Tuning a nanobody against a STAS domain protein

The starting design is a 113-residue nanobody modelled against a STAS domain-containing protein from an unclassified Streptomyces. The structures and binding effects described here, however plausible, are predictions and not measurements.

Target: MANDETAPPPIPVIRPSGDLDLHTISPFAAELQQLCTQHSAVIVDLAGVTFGDSMFLNQIIAAEKLTDLRLINIPEVIDRVFALTTMYDILTIYPTLQAARNNPPRSGDMG

Starting nanobody: DVQLQASGGGSVQAGGSLRLSCVASQNIPSNTAMGWYRQVPGSQRERVALIGKFATVYAGSVEGRFTISRDNAKNSIYLQMNNLKPEDSAVYYCRANYRGDYWGQGTQVTVSS

The predicted pose of the binder on its target:
């Protein structure tokens, strides 16, 4: 039913998996940067990520500066890194994909 | 939108205890990060404690004295503050990183010598 409920514009989702480090980061980094330049919001689904180091954190920080970056499904290894750093002060976390897609873009509201 | 209601502040002598409460207007899933922050006039807010889905972290100045906890059935987080010191005096704010960045209105804690 195409018009039974008004939905926001599709927000692209990127789903990296495995370790995200010097040897593996390039495909994720390239796709993420492309999406961030093309869209006012981007969803990153981290459920499949098993490791993230400073390369991963730098990509997330860069993306947050370019677009309304929305994170879902934070695995334990990433939760610990985010909690031990300032990332939870910067990043926006959503409980589900549906919640991340249904929230309006947050341009200009940097708290 | 989520609204956060912080309470439990007050005046206490050094060495005393207080328990802050923060109630959300709707369920806040346990897979989101919530925390307590404090601010002295003229300074930036500082993070005091954070509780994520898996991790709990504290500022060094409060570790061992403060405990953050979460009760999802009551849509609440708490901050148990023991052995309070005058330098803990501040407005304490709760924060939820849930579908956006939401802050409570704050509750004043005043610790006298």
């Amino acid at each position: 039913m195409a018009n039974d409920e008004t939905a926001p514009p599709p927000i692209p989702v990127i789903r990296p998996s495995g370790d995200l480090d010097l040897h593996t980061i390039s495909p994720f980094a390239a796709e993420l940067q492309q999406l961030c330049t093309q869209h006012s919001a981007v969803i990153v689904d981290l459920a499949g990520v098993t490791f993230g180091d400073s390369m991963f954190l730098n990509q997330i920080i860069a993306a947050e500066k370019l677009t309304d970056l929305r994170l879902i499904n934070i695995p334990e290894v990433i939760d610990r890194v985010f909690a031990l750093t300032t990332m939870y002060d910067i990043l926006t976390i959503y409980p589900t994909l549906q919640a991340a897609r249904n929230n309006p873009p947050r341009s200009g509201d940097m708290g | 939108d989520v609204q956060l209601q912080a309470s439990g502040g007050g005046s206490v002598q050094a060495g005393g205890s207080l328990r802050l409460s923060c109630v959300a207007s709707q369920n806040i899933p346990s897979n989101t990060a919530m925390g307590w922050y404090r601010q002295v006039p003229g300074s930036q807010r500082e993070r005091v404690a954070l509780i994520g889905k898996f991790a709990t972290v504290y500022a060094g100045s409060v570790e061992g004295r403060f405990t953050i906890s979460r009760d999802n059935a009551k849509n609440s987080i708490y901050l148990q503050m023991n052995n309070l010191k005058p330098e803990d005096s501040a407005v304490y704010y709760c924060r939820a990183n849930y579908r956006g960045d939401y802050w409570g209105q704050g509750t004043q804690v005043t610790v006298s010598s």

Residues are numbered sequentially along each chain, not by an antibody scheme. The nanobody's CDR2 lies along the target's helical stretch from E76 to A83, while CDR3 hydrogen-bonds to the target backbone between Y88 and I93. CDR1 rests against target Y88 and P95. From the framework, Y37 bonds to target D89 and R47 to the backbone of target A83. Each mutant is compared with the parent, the best design so far, and every swap is in the nanobody.

With K53->L in CDR2, the predicted grip on the target tightens greatly. The lysine only grazes target D79 and forms no salt bridge with it. Leucine lies against target I74 and D79, and its backbone gains a hydrogen bond to D79. Shedding an unpaired charge and seating the loop more closely probably both help. This mutant becomes the parent.

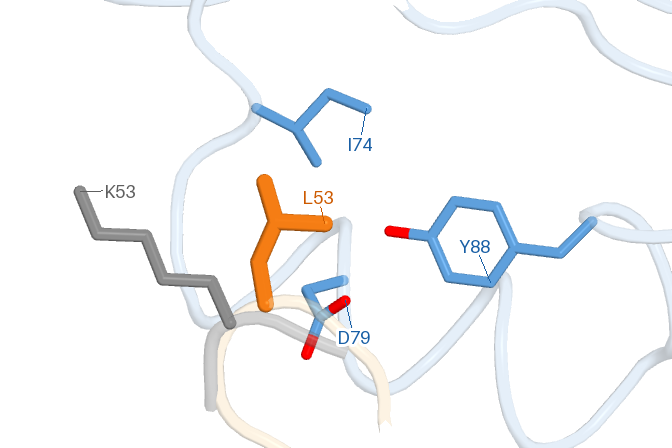
K53->L beside target I74, D79 and Y88, with the old side chain gray, the new one orange and target residues blue. Dashes in these pictures mark polar contacts in a single prediction; some don't hold up in repeat predictions, and the text doesn't count them.

Introduced together, A33->V in CDR1 and R99->M in CDR3 produce a large gain in predicted binding. Valine meets target Y88 just as alanine does. Methionine keeps the arginine's backbone bond to target I93 and its contacts with target Y94 and A99, and adds target P95 and N103. A flexible nonpolar chain plausibly suits this largely hydrophobic patch, though the two effects cannot be separated. Both swaps are carried forward.

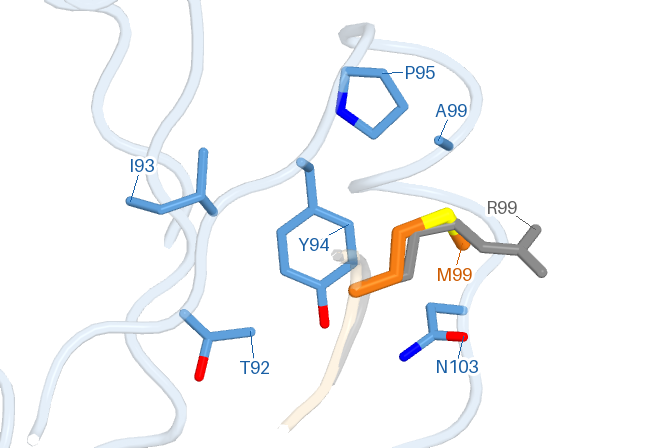
R99->M near target I93, Y94, P95, A99 and N103.

The A55->E mutant will presumably bind on par with the parent. This CDR2 glutamate keeps the backbone bond to target D79 and forms a salt bridge with target R80, but it also approaches the like charge of target E76. Attraction and repulsion may cancel, and the alanine stays.

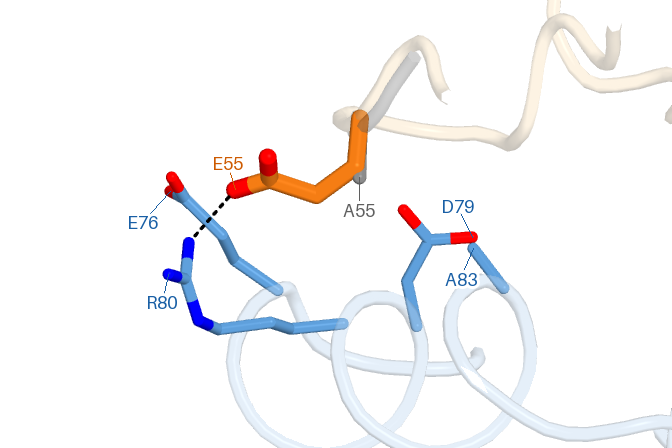
A55->E among target E76, D79, R80 and A83.

If we introduce L53->V and R95->F, we see far looser predicted binding. The mutant cannot be placed reliably on the target, so its contacts are unknown. In the parent, R95 of CDR3 forms a salt bridge with target D89 and bonds to the backbone of Y88 and D89. Phenylalanine can do neither, although shortening residue 53 may also be costly.

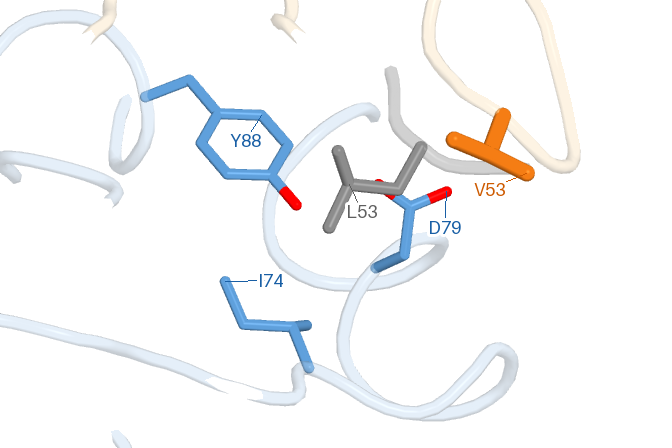
L53->V, laid onto the parent's pose, with target I74, D79 and Y88.

For M99->Q, the computed result is weaker binding. Glutamine retains the backbone bond to target I93 and still touches target Y94 and P95, but it loses target A99 and N103. Since the two side chains are similar in length, methionine's nonpolar tip is the likely advantage.

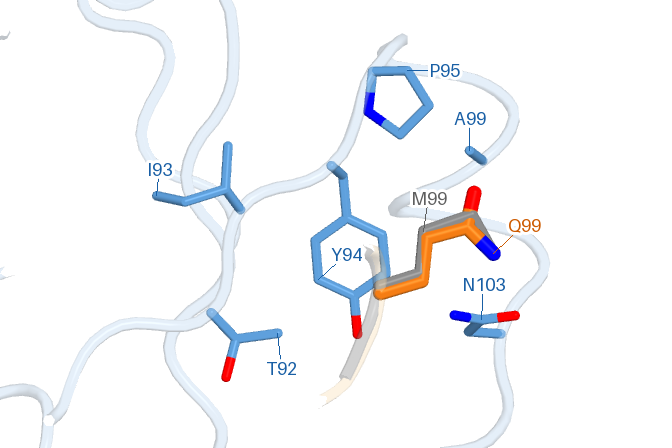
M99->Q with target I93, Y94, P95, A99 and N103.

In silico, the affinity of the F54->W, N97->Q mutant falls far below the parent's. In CDR2, tryptophan keeps the phenylalanine's contacts with target P75, E76 and D79 and adds I74. In CDR3, glutamine still bonds to the backbone of target Y88 and L91 but loses both the bond and the contact with I93. Its extra methylene may put the amide out of register, though the larger ring could share the blame.

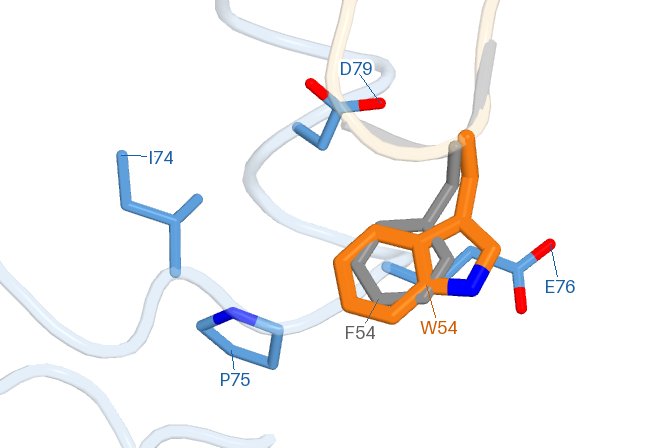
F54->W beside target I74, P75, E76 and D79.

With V33->A and D101->Q, the modelled grip tightens. The restored alanine still touches target Y88. At CDR3 position 101, aspartate merely brushes target G111, whereas glutamine hydrogen-bonds to the backbone of target Y88 and L91. An amide can donate to backbone carbonyls as a carboxylate cannot, which may explain the gain, although neither swap is tested alone. Nanobody R95 gives up its bond to target Y88, and Y37 settles against target D89. This mutant becomes the parent.

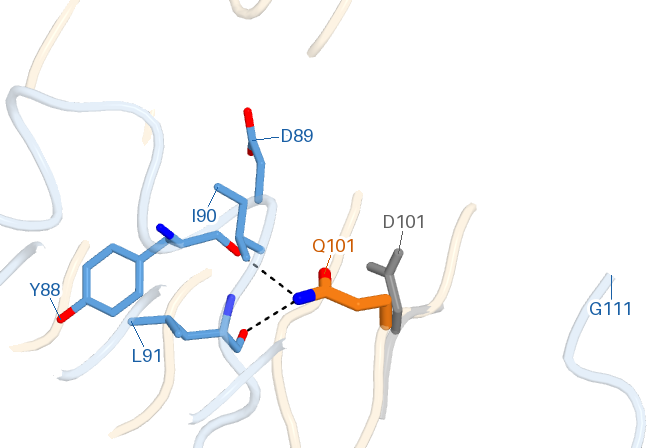
D101->Q with target Y88, D89, I90, L91 and G111.

Introduced into the parent, F54->R and A55->E produce a loss in predicted binding. Arginine forms a salt bridge with target E76, and glutamate forms one with target R80 while again sitting near E76. However, the phenylalanine's side-chain contacts with target P75 and D79 disappear. Because A55->E alone is neutral in an earlier parent, the missing ring is the likelier cause.

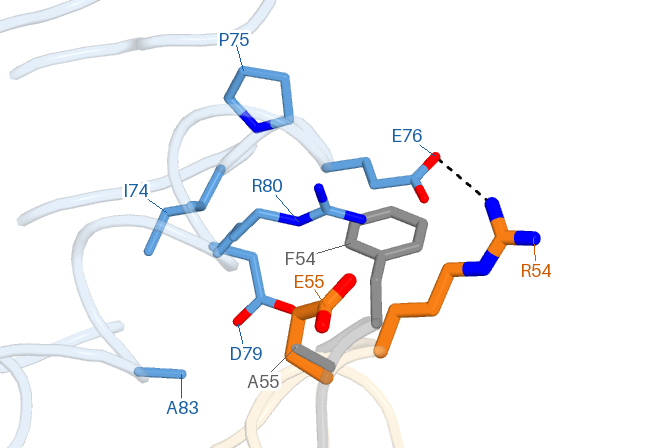
F54->R and A55->E along target P75, E76, D79 and R80.

The G52->H mutant will presumably bind far more weakly than the parent. Glycine in CDR2 scarcely reaches target D79 and Y88, while histidine hydrogen-bonds to both and touches target I93. Yet its neighbour L53 loses both its backbone bond and its contact with D79. The added ring seems to wedge the loop out of place, so new contacts come at the expense of better ones.

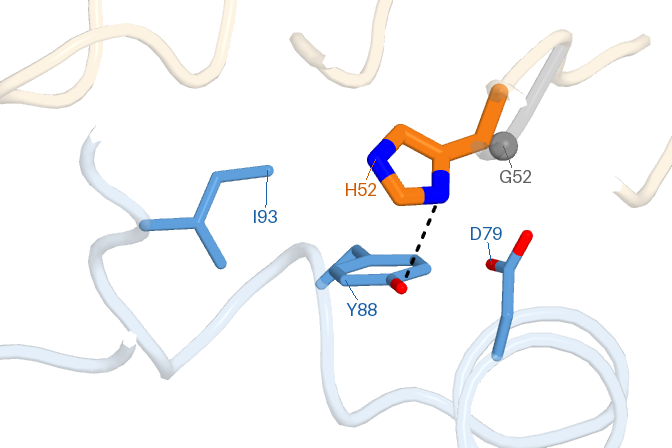
G52->H with target D79, Y88 and I93.

If we introduce L53->M and Y98->I, the model shows looser binding. In this parent, L53 engages only target D79, and methionine extends to target I74, Y88 and I93 as well. In CDR3, isoleucine gives up the tyrosine's contact with target P95. Aromatic rings stack well against proline, so that loss may matter, but the methionine could also contribute.

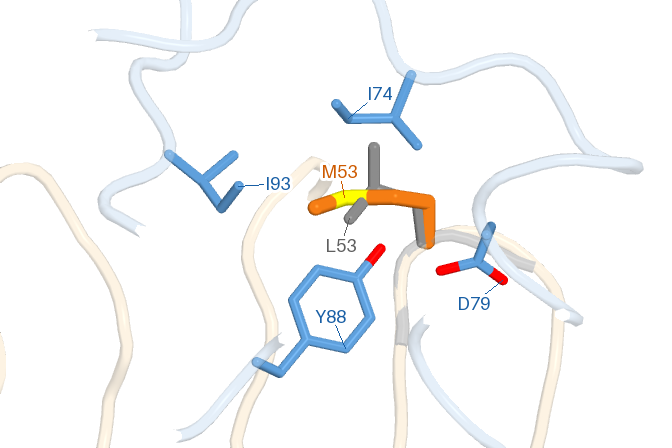
L53->M among target I74, D79, Y88 and I93.

For L53->H with V57->G, computed binding is essentially unaltered. Histidine keeps only the backbone bond to target D79, and glycine at CDR2 position 57 largely gives up target A83 and L84. Nanobody R47 also loses its bond to A83. New contacts from nanobody T32 to target I93 and P95, and from A55 to target R80, may compensate. The parent is retained.

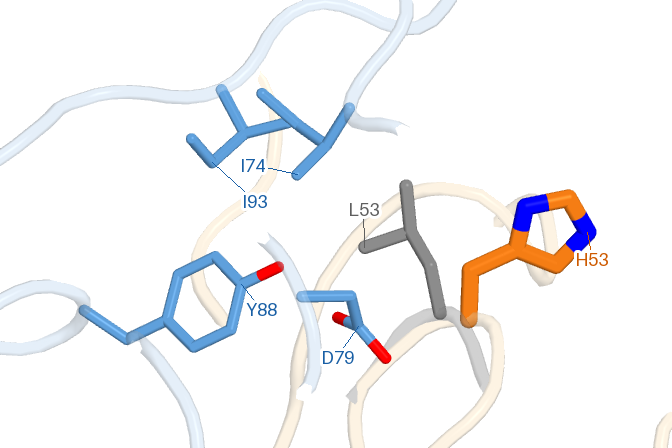
L53->H with target I74, D79, Y88 and I93.

In silico, affinity declines with L53->F alone. Like methionine, phenylalanine keeps the backbone bond to target D79 and reaches target I74, Y88 and I93. The contacts do not explain the decline, but they show that touching more of the target here need not help.

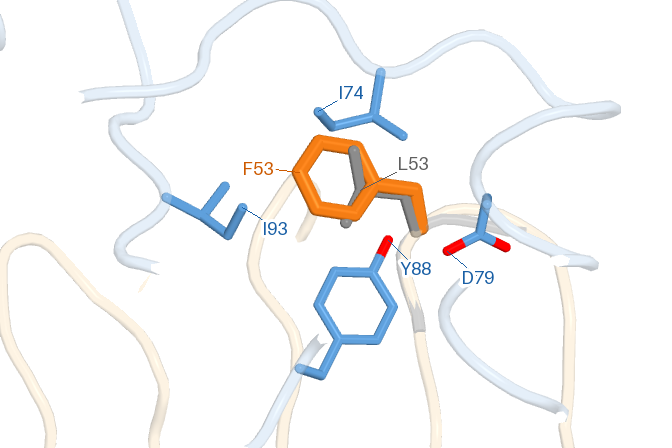
L53->F beside target I74, D79, Y88 and I93.

With L50->W and F54->M, the predicted grip loosens sharply. Tryptophan in CDR2 meets the same target residues as leucine, A83 and Y88, while methionine loses the ring's contacts with target P75 and D79. Farther off, nanobody N31 leaves target P95, and R47 loses a bond to the backbone of target T85. Such scattered losses suggest that the whole nanobody shifts, perhaps to accommodate the tryptophan.

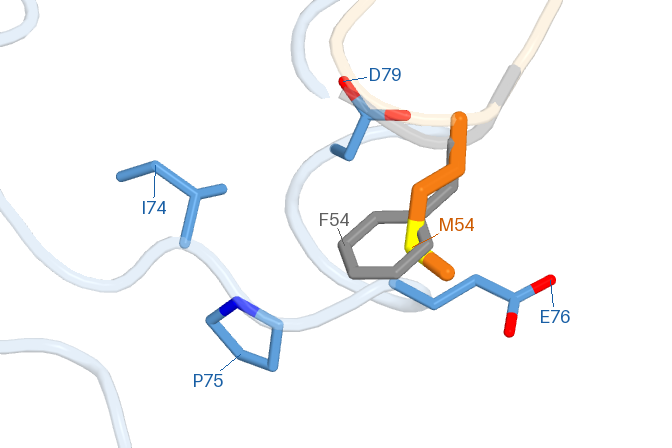
F54->M near target I74, P75, E76 and D79.

Introduced into the parent, A55->T produces no net change in predicted binding. Threonine keeps the backbone bond to target D79, adds a side-chain bond to it and touches target A83. The new bond may do little more than replace one to water, and alanine is kept.

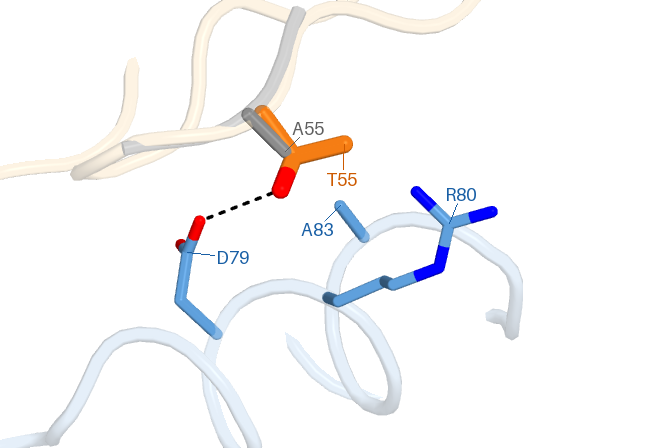
A55->T with target D79, R80 and A83.

The Y98->M, G100->S mutant will presumably bind much more weakly than the parent. Methionine only skims target P95, and serine finds no lasting partner. Between them, nanobody M99 loses its backbone bond to target I93 and its contacts with target P95 and A99. The tip of CDR3 may need the tyrosine as a prop, the glycine for its backbone freedom, or both.

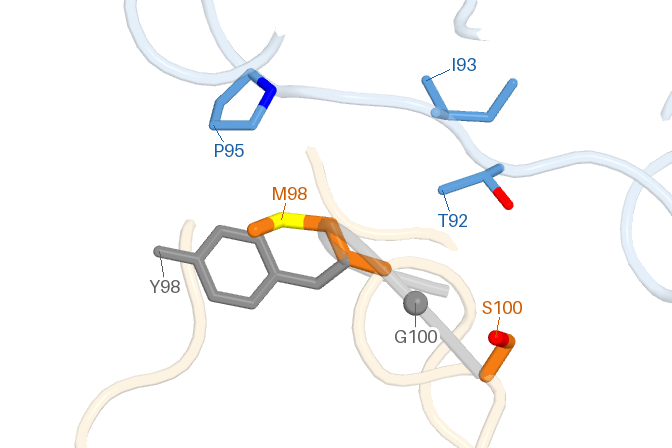
Y98->M and G100->S near target T92, I93 and P95.

If we introduce F54->R and Q101->F, we can expect looser binding. This time arginine keeps only the backbone bond to target D79. Phenylalanine at 101 lies against target D89 and I90 but cannot make the glutamine's bonds to the target backbone. Either loss could be responsible, and a new salt bridge from nanobody R47 to target D89 does not rescue the mutant.

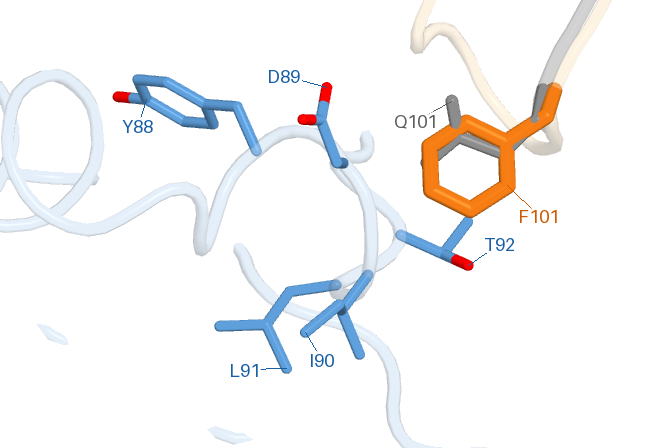
Q101->F with target Y88, D89, I90 and L91.

For A33->F with M99->F, computed binding is far weaker, and no trustworthy arrangement of the complex emerges. In the parent, A33 already touches target Y88, and M99 lies along target Y94, P95, A99 and N103. A rigid ring may be too bulky at either site.

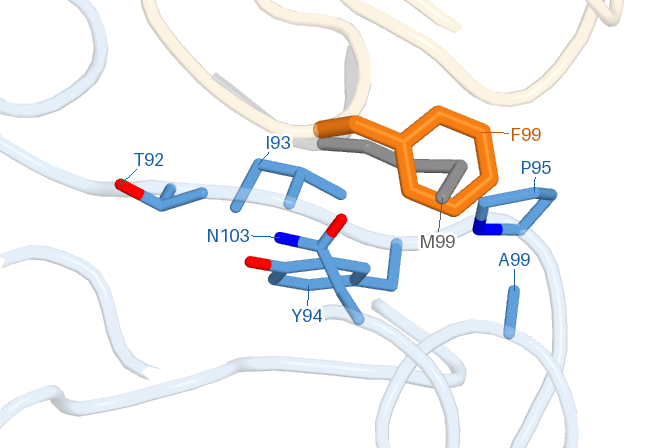
M99->F with target Y94, P95, A99 and N103.

In silico, the affinity of the F54->G, A55->G mutant drops steeply. Position 54 keeps its backbone bond to target D79 but loses all the ring's contacts, and position 55 loses its own bond to D79. Adjacent glycines probably also leave CDR2 more flexible and costlier to order on binding.

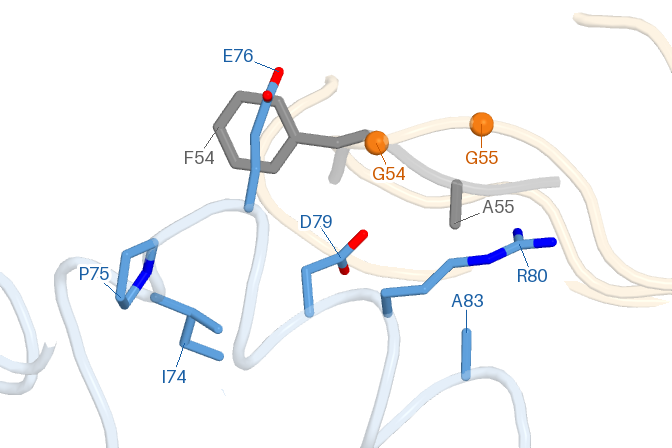
F54->G and A55->G along target P75, E76, D79 and R80.

With V57->M and Y98->R, the modelled grip loosens greatly. Methionine still meets target A83 and L84, and arginine still meets target P95, so the contacts offer no explanation. Every mutant lacking Y98 fares worse, although each also carries a second swap.

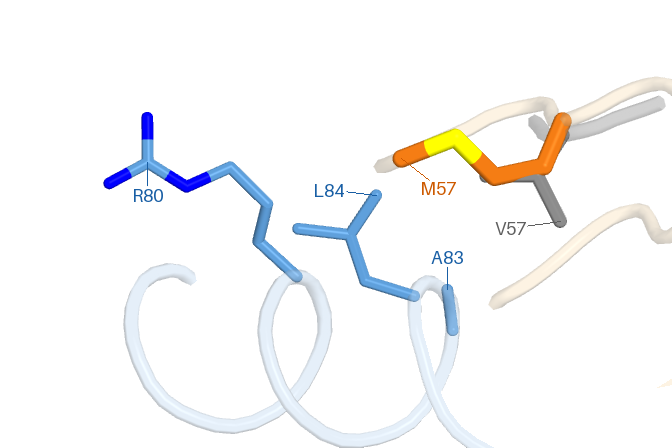
V57->M beside target R80, A83 and L84.

The best design overall is therefore the parent carrying K53->L, R99->M and D101->Q, with position 33 back at alanine. It is predicted to bind far better than the starting nanobody, and its interface is modelled with confidence.

Final nanobody: DVQLQASGGGSVQAGGSLRLSCVASQNIPSNTAMGWYRQVPGSQRERVALIGLFATVYAGSVEGRFTISRDNAKNSIYLQMNNLKPEDSAVYYCRANYMGQYWGQGTQVTVSS

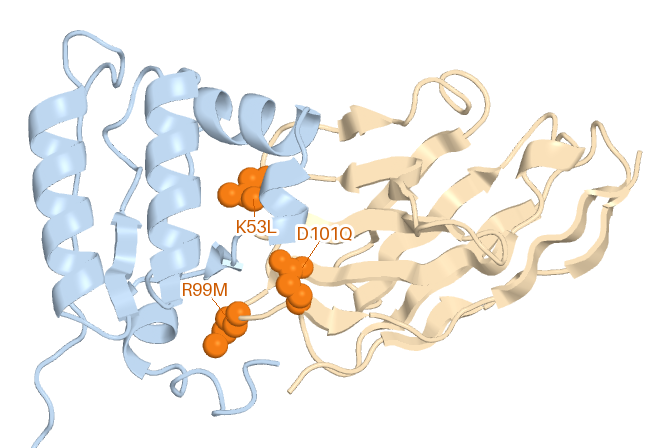
The final complex, with the target pale blue, the nanobody pale orange and the side chains that differ from the start shown as orange spheres.

Against this target, the predictions favor a CDR2 whose backbone at positions 53 to 55 bonds to target D79. They favor glycine at 52, a medium-sized uncharged residue such as leucine at 53, and phenylalanine at 54 against target P75 and E76. Position 55 accepts alanine, threonine or glutamate. In CDR3, they favor methionine at 99, bonded through its backbone to target I93 and lying across the patch around target Y94. On the evidence of paired swaps, they also favor R95 opposite target D89, the amides of N97 and Q101 facing the target backbone, Y98 against target P95, and glycine at 100.

The predictions argue against large rings at nanobody positions 52 and 53, where histidine and phenylalanine respectively do harm, and less certainly at 33, 50 and 99. They also discourage a polar tip at 99 and trading F54 for a salt bridge. Extra contacts appear to be worth little if they disturb the backbone bonds that seat the two loops.